Mutating a minibinder against a DUF1904 protein

The target was a bacterial DUF1904 domain-containing protein.

Target sequence: MPYLRFKGFDEGFLRKLGPLVVEEFSRVAVVPPEVVKIELLNIVQITATPRSLEIFIFPRDQKKHDAIAATLAGILGRYGYDDVHIFFVLLSPSLYYKEGIPLNNVSWLP

Starting binder sequence: GPLTPEQLAELYREAEAYLAILERRKARNLRRIEAEARRRGDAEPSEDEVVAVHRSNAELRREFWRRKVSPSQYDQQ

The two are predicted to dock like this:
């Protein structure tokens, strides 16, 4: 399920960085690399805004969310992107639909 | 078919445990090639040696997922 949506980034840069992000995110989030989706959102800034990374994921505990954010911030920092605002958008498997069917009718994962 | 909630919980526990083992393996292998480089008189291992350690670990991680979930079950992640 995870979607990683980047705003304020260069497409060529993200295409080159993508494999590293997939490997490290999938390792820390404990998901198959094949389900990790990286997208670039082209936006128009209305006020001054920082670069951002939105992480759409099913809920984990706080230590796992912290580890995921720290891992991604570390990658971006190595390439000179130090002030990227990273935040989670937490979804429920019971509200994530494929072909009109919810992915999971159970309300939580360990 | 789709995994039950109990099966998903067990899969995640197993995955987390195995991935931790792989991280320890990677750390040991990096220490080994660092020590070998010093014995050769080099300040650090070659890039090829480092890449090989990371690639080996990534391959084991991908193999774990292939063994544990079918393509149809990937959708439950």
């Amino acid at each position: 399920m995870p979607y990683l949506r980047f705003k304020g980034f260069d497409e060529g840069f993200l295409r080159k960085l993508g494999p590293l992000v997939v490997e490290e995110f999938s390792r820390v989030a404990v998901v198959p690399p094949e389900v990790v989706k990286i997208e670039l959102l082209n936006i128009v800034q209305i006020t001054a805004t920082p670069r951002s990374l939105e992480i759409f994921i099913f809920p984990r505990d706080q230590k796992k969310h912290d580890a995921i954010a720290a891992t991604l911030a570390g990658i971006l920092g190595r390439y000179g992107y130090d002030d990227v605002h990273i935040f989670f958008v937490l979804l429920s498997p019971s509200l994530y639909y494929k072909e009109g069917i919810p992915l999971n009718n159970v309300s939580w994962l360990p | 078919g789709p995994l039950t909630p109990e099966q998903l919980a067990e899969l995640y526990r197993e995955a987390e445990a195995y991935l931790a083992i792989l991280e320890r393996r990677k750390a040991r292998n990096l220490r080994r090639i660092e020590a070998e480089a010093r014995r050769r008189g080099d300040a650090e291992p070659s890039e090829d040696e480092v890449v090989a350690v990371h690639r080996s670990n990534a391959e084991l991680r991908r193999e774990f997922w292939r063994r544990k979930v079918s393509p149809s079950q990937y959708d439950q992640q």

Every structure here was predicted, and every verdict on binding was computed from those structures rather than measured.

Let's talk about Ala15Ser, which was predicted to hurt binding severely. In the starting binder, the first parent sequence, Ala15 sat on helix 1 and just grazed the target's Val30. With serine, the binder could not be placed reliably on the target. A hydroxyl may be unwelcome beside a nonpolar valine, although so light a contact hardly explains so large a loss.

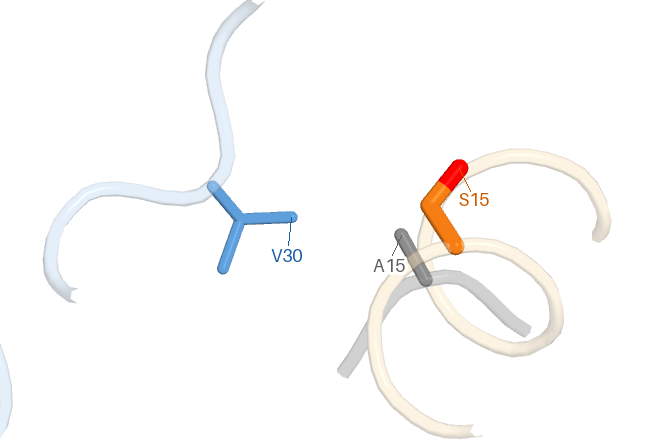
Ala15Ser beside target Val30, with the old side chain in gray, the new one in orange and the target residue in blue. Each close-up shows one of several predicted models, with close polar atoms joined by dashes; the text follows the consensus of the predictions, so the two can differ.

Glu16Gln/Asp75Pro registered as a loss of predicted affinity. The binder's Glu16, on helix 1, had formed a salt bridge with target Lys64, and its Asp75, on helix 3, another with target Lys98. The design removed both charges, introduced a proline that could distort a helix, and yielded no trustworthy model of the complex. Either mutation, or both, could have been responsible.

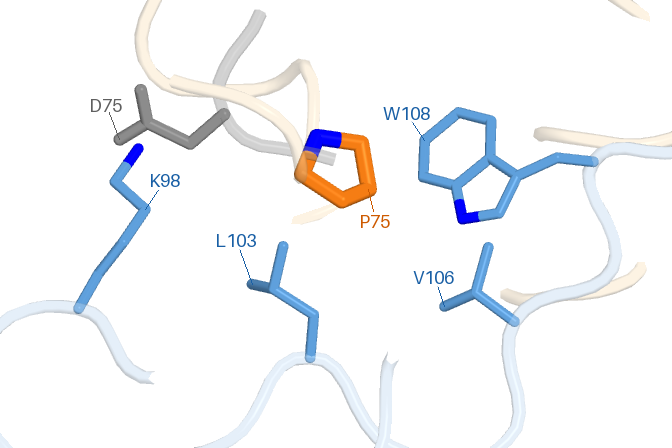
Asp75Pro with target Lys98, Leu103, Val106 and Trp108.

The Glu23Gln form of the binder was expected to grip the target less tightly. The binder's Glu23, on helix 1, had rested against target Arg27 and formed a salt bridge with it. Glutamine has nearly the same shape without the charge, which suggests that the charge mattered, though this design's placement was too uncertain to show new contacts.

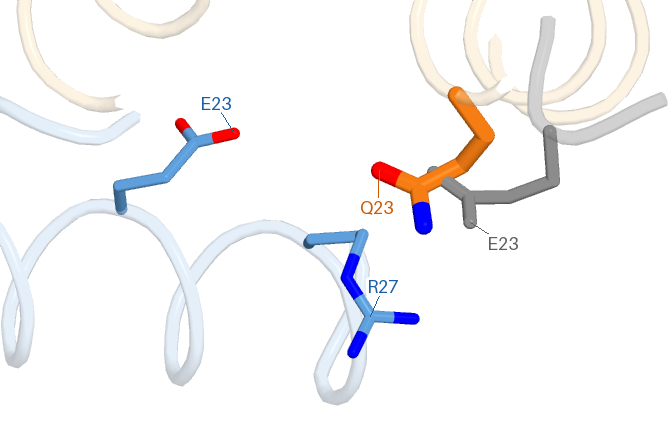
Binder Glu23Gln with the target's own Glu23 and Arg27.

Consider Gln77Phe, which greatly helped predicted binding. At the binder's C-terminus, glutamine had lain against target Pro32 and Val35 and shared a backbone hydrogen bond with target Met1. Phenylalanine settled onto target Val31 and Pro32, a nonpolar surface that probably suited a ring better than an amide. Nearby, binder Tyr74 gained contact with target Pro32, and binder Asp75 with target Leu103. This design became the parent sequence.

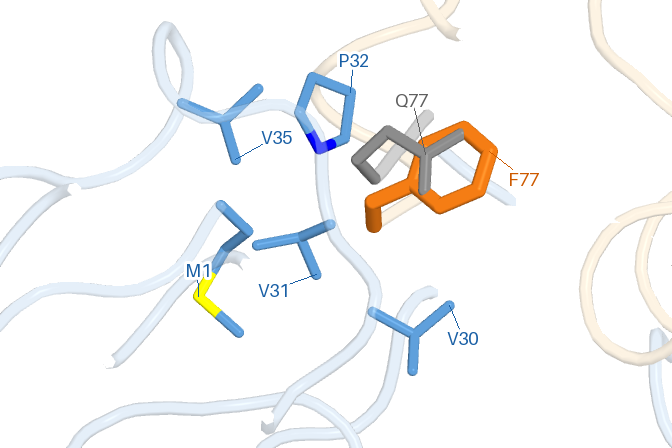
Gln77Phe with target Met1, Val30, Val31, Pro32 and Val35.

For Glu16Leu, the prediction was a drop in affinity. On helix 1, the binder traded its salt bridge with target Lys64 for a glancing touch on target Val30. Other contacts rearranged, including the loss of a salt bridge between binder Arg62 and target Glu23. The leucine probably buried too little surface to repay what was given up.

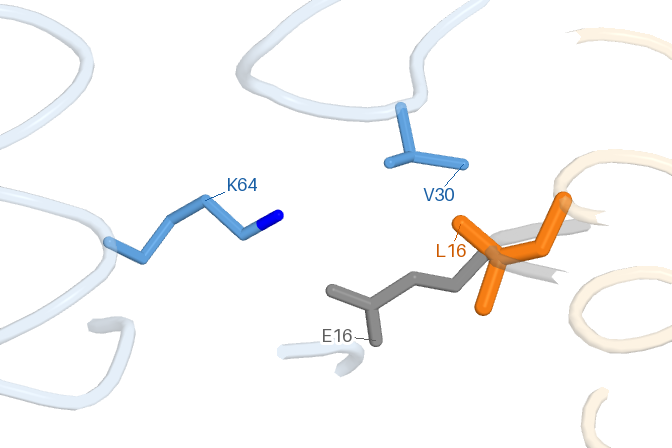
Glu16Leu with target Val30 and Lys64.

The Leu8Gln/Glu47Met binder was modelled as holding the target more tightly. Neither original residue had kept a steady contact in the parent sequence. Gln8, on helix 1, only brushed target Ser107 and Trp108, whereas Met47, on helix 2, nestled against target Phe13, Lys16 and Tyr79. A flexible, nonpolar methionine suits aromatic neighbors, making it a plausible contributor, but this design could not separate the two mutations. Both were carried into the new parent sequence.

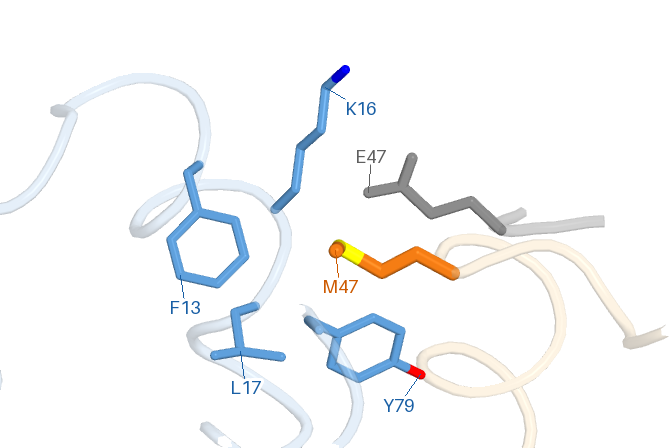
Glu47Met with target Phe13, Lys16, Leu17 and Tyr79, with the old binder overlaid on the new pose.

Take His54Val, which hurt binding in the prediction. From helix 2, the histidine had reached target Leu20, Glu23 and Glu24. Valine kept the first two contacts but lost Glu24. A short, nonpolar side chain was probably a poorer match for this partly acidic surface, and valine is also a weak helix former.

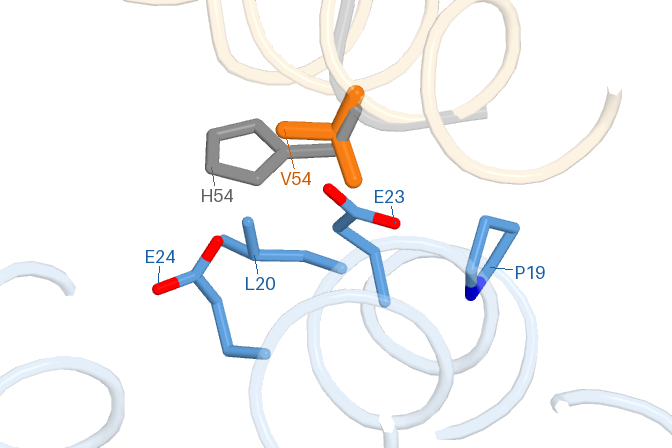
His54Val with target Pro19, Leu20, Glu23 and Glu24.

Asp75Gln came back with lower computed affinity. The aspartate had pressed against target Lys98 and Leu103 and paired with the lysine's charge. Glutamine merely skimmed both residues, and binder Phe77 lost its contact with target Val31. The likely cost was giving up both the salt bridge and close packing with nothing in return.

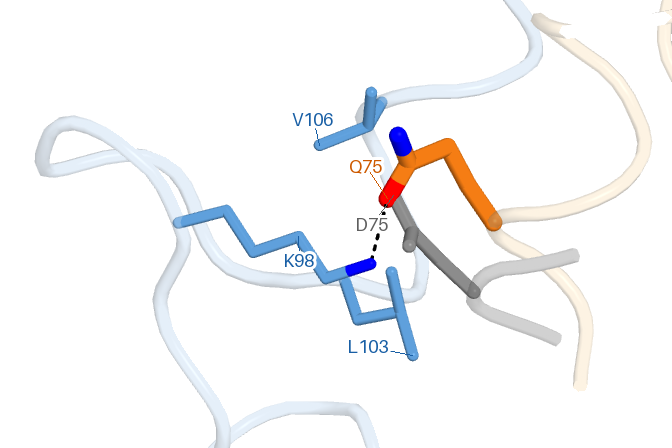
Asp75Gln with target Lys98, Leu103 and Val106.

With Lys26Tyr, the binder's predicted grip was far weaker. This helix 1 lysine had formed salt bridges with target Glu23 and Glu24, despite lying near the positive target Arg27. Tyrosine found no lasting contact. The acidic pair apparently rewarded a positive partner enough to outweigh repulsion from the arginine.

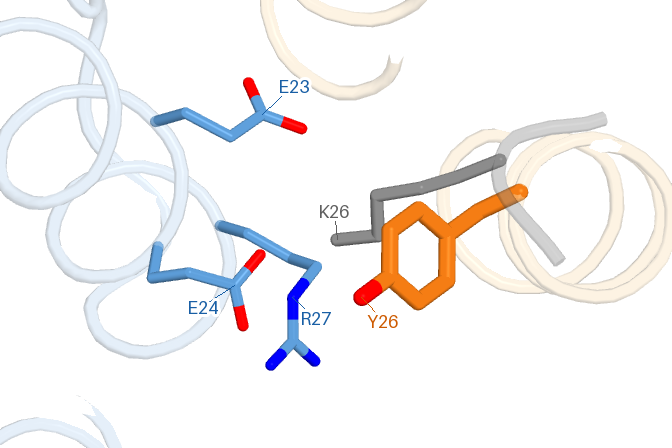
Lys26Tyr with target Glu23, Glu24 and Arg27.

Let's turn to Tyr12Val/His54Lys, which sharply reduced predicted binding. Binder Tyr12, on helix 1, had spanned target Val30 and Trp108, while the smaller valine reached only Val30. On helix 2, lysine held none of the histidine's contacts, even with acidic target residues nearby. Packing was thus lost at two sites, and the blame could not be divided between them.

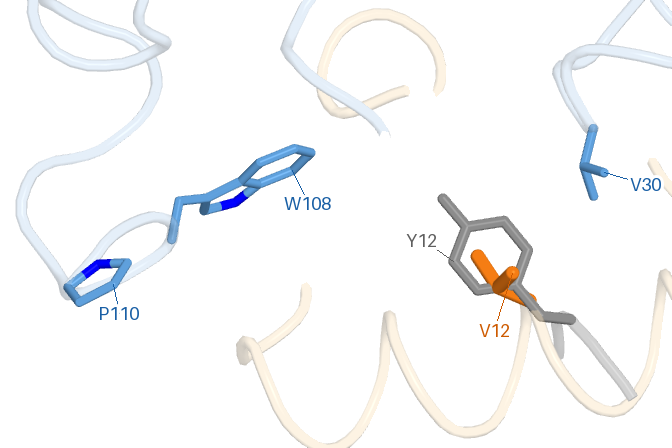
Tyr12Val with target Val30, Trp108 and Pro110.

Arg62His registered little change in expected affinity. The arginine, on helix 2, had leaned on target Pro33 and Glu34. Histidine let go of Pro33 but stayed against Glu34 and hydrogen-bonded to it, while binder Arg66 lost its salt bridge to that glutamate. The gains and losses may have roughly cancelled, and the parent sequence kept Arg62.

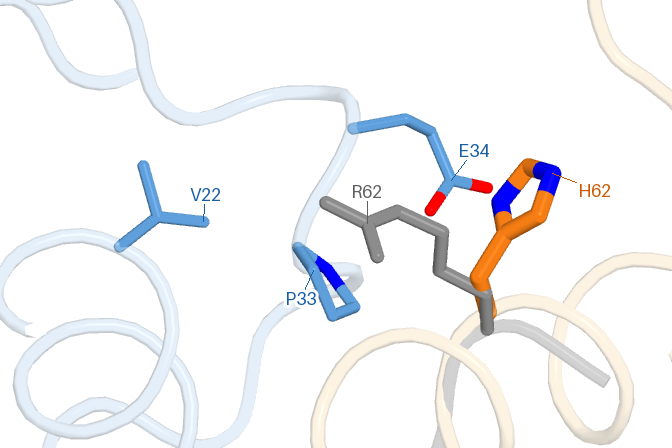
Arg62His with target Val22, Pro33 and Glu34.

The Phe77Val form was predicted to hold the target less firmly. At the binder's tip, valine still touched target Pro32 but no longer reached target Val31. Since both side chains are hydrophobic, the advantage of phenylalanine probably lay in the reach and breadth of its ring.

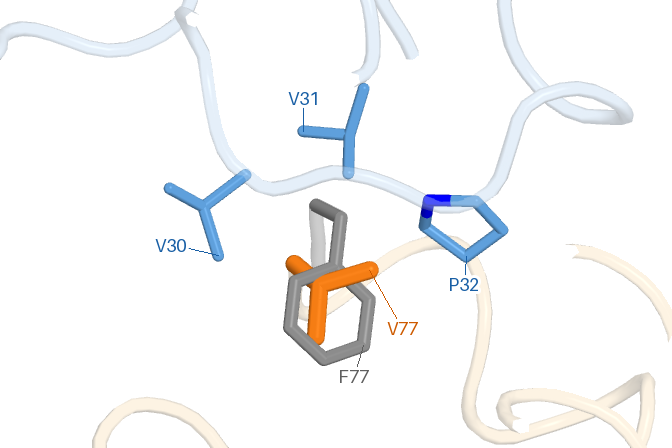
Phe77Val with target Val30, Val31 and Pro32.

Now consider Leu3Ala, which left predicted binding about the same. Neither side chain made a steady target contact from the binder's N-terminal loop, so trimming this one presumably took nothing from the interface. The mutation was not carried forward.

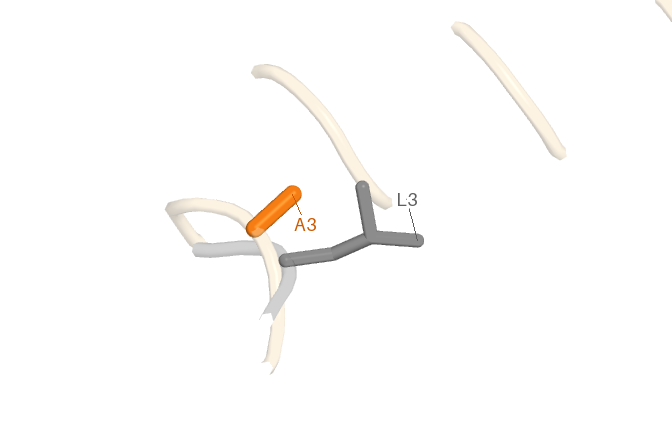
Leu3Ala, with no target residue close enough to draw.

The computed verdict on Met47Gln was a loss of affinity. The methionine's contacts with target Phe13, Lys16 and Tyr79 disappeared, and the binder shifted on the target. Glutamine is similar in length but polar, and like the original glutamate it found no stable partner. Because binder Gln8 stayed in place, this design showed that Met47 mattered to the prediction by itself, probably through nonpolar packing.

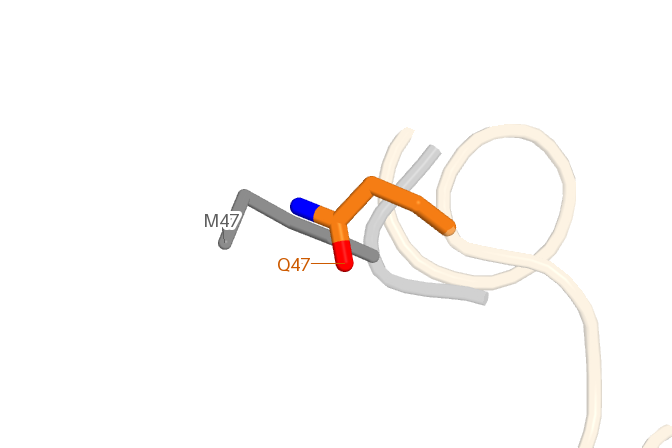
Met47Gln, with the old binder overlaid on the new pose and no target residue close enough to draw.

The Lys26Asn/Val50Tyr binder had a much looser modelled grip. Asparagine lost the lysine's salt bridges with target Glu23 and Glu24. On helix 2, Val50 had lightly touched target Leu20, Arg78 and Tyr79, whereas tyrosine lay against Arg78 alone. The result echoed Lys26Tyr, which removed the same charge, but the added bulk at position 50 may also have contributed.

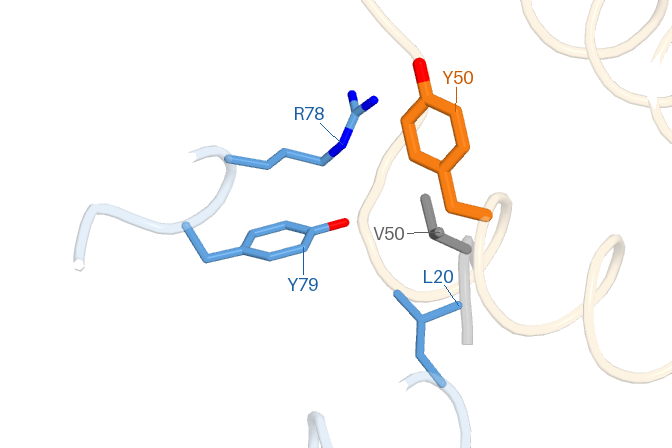
Val50Tyr with target Leu20, Arg78 and Tyr79.

Let's look at Arg61Trp, which was predicted to strengthen binding greatly. This helix 2 arginine had already been well connected, with a salt bridge to target Glu23, hydrogen bonds to that residue's backbone and to target Ser26, and packing against target Ser26, Arg27 and Pro33. Tryptophan lay against target Ser26, Val30 and Pro33, kept a hydrogen bond to Ser26, and added others to the target backbone at Ser26 and Val31. Binder Phe77 also gained a backbone hydrogen bond to target Arg60. A broad ring that could cover nonpolar surface while still hydrogen bonding was apparently worth more than the salt bridge. This design became the parent sequence.

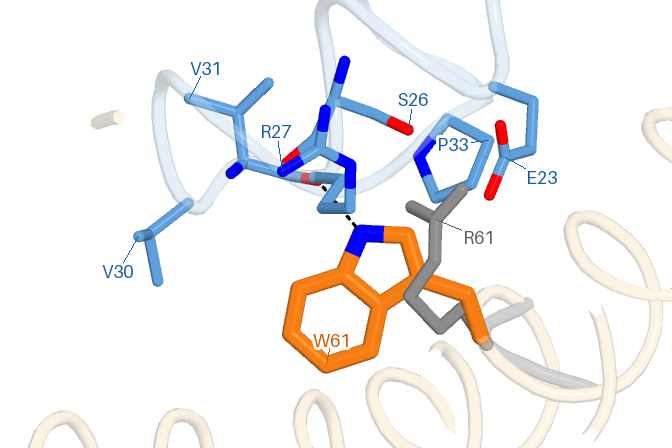
Arg61Trp with target Glu23, Ser26, Arg27, Val30, Val31 and Pro33.

Asp75Trp came out roughly neutral for predicted affinity. Tryptophan gave up the salt bridge with target Lys98 but stayed against that residue and spread onto target Tyr96 and Leu103. Binder Gln76 also reached Leu103, while binder Phe77 lost its hydrogen bond to target Arg60. Unlike glutamine at position 75, the large ring seemed to repay the lost charge with packing. The parent sequence kept Asp75.

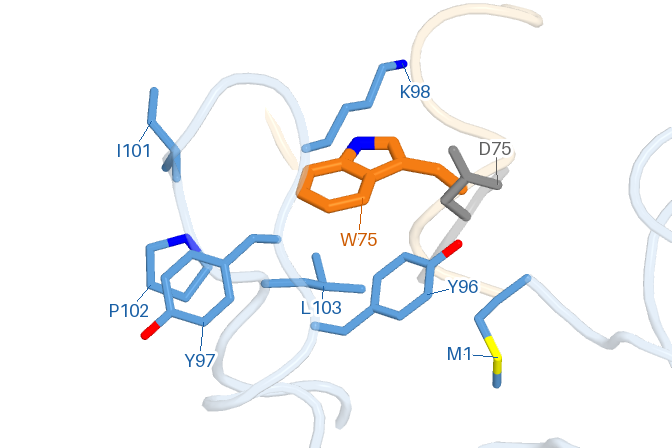
Asp75Trp with nearby target residues, including Tyr96, Lys98 and Leu103.

The best design overall carried Leu8Gln/Glu47Met/Arg61Trp/Gln77Phe. It was predicted to bind far better than the starting binder, and its interface was modelled with confidence.

Final binder sequence: GPLTPEQQAELYREAEAYLAILERRKARNLRRIEAEARRRGDAEPSMDEVVAVHRSNAELWREFWRRKVSPSQYDQF

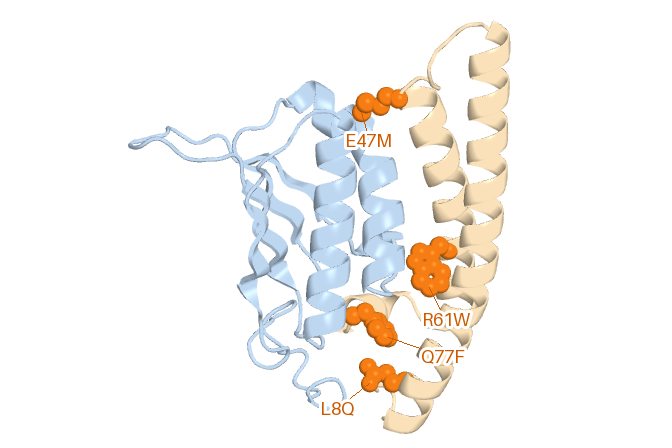
The whole final complex, with the target in pale blue, the binder in pale orange and the side chains that differ from the start as orange spheres.

The predictions most strongly favored large aromatic side chains against the target's nonpolar stretch from Val30 to Pro33. Tryptophan at binder position 61 and phenylalanine at 77 each brought a large gain, joining binder Tyr12, Trp65 and Tyr74 on that surface, although the last two were never varied. A second nonpolar site, around target Phe13 and Tyr79, favored methionine at binder position 47 over glutamate or glutamine.

At the charged surfaces, the predictions favored binder Lys26 facing target Glu23 and Glu24, binder His54 lying against the same pair, and binder Glu23 facing target Arg27. Binder position 75 accepted either an aspartate that paired with target Lys98 or a tryptophan that packed more widely. Alanine at binder position 3 and histidine at 62 were tolerated, and the contribution of Gln8 was never isolated. By these predictions, the binder changes to avoid were serine in place of Ala15, valine at 54 or 77, a polar residue at 47, and removing a charge at 16, 23, 26 or 75 without gaining substantial packing in exchange.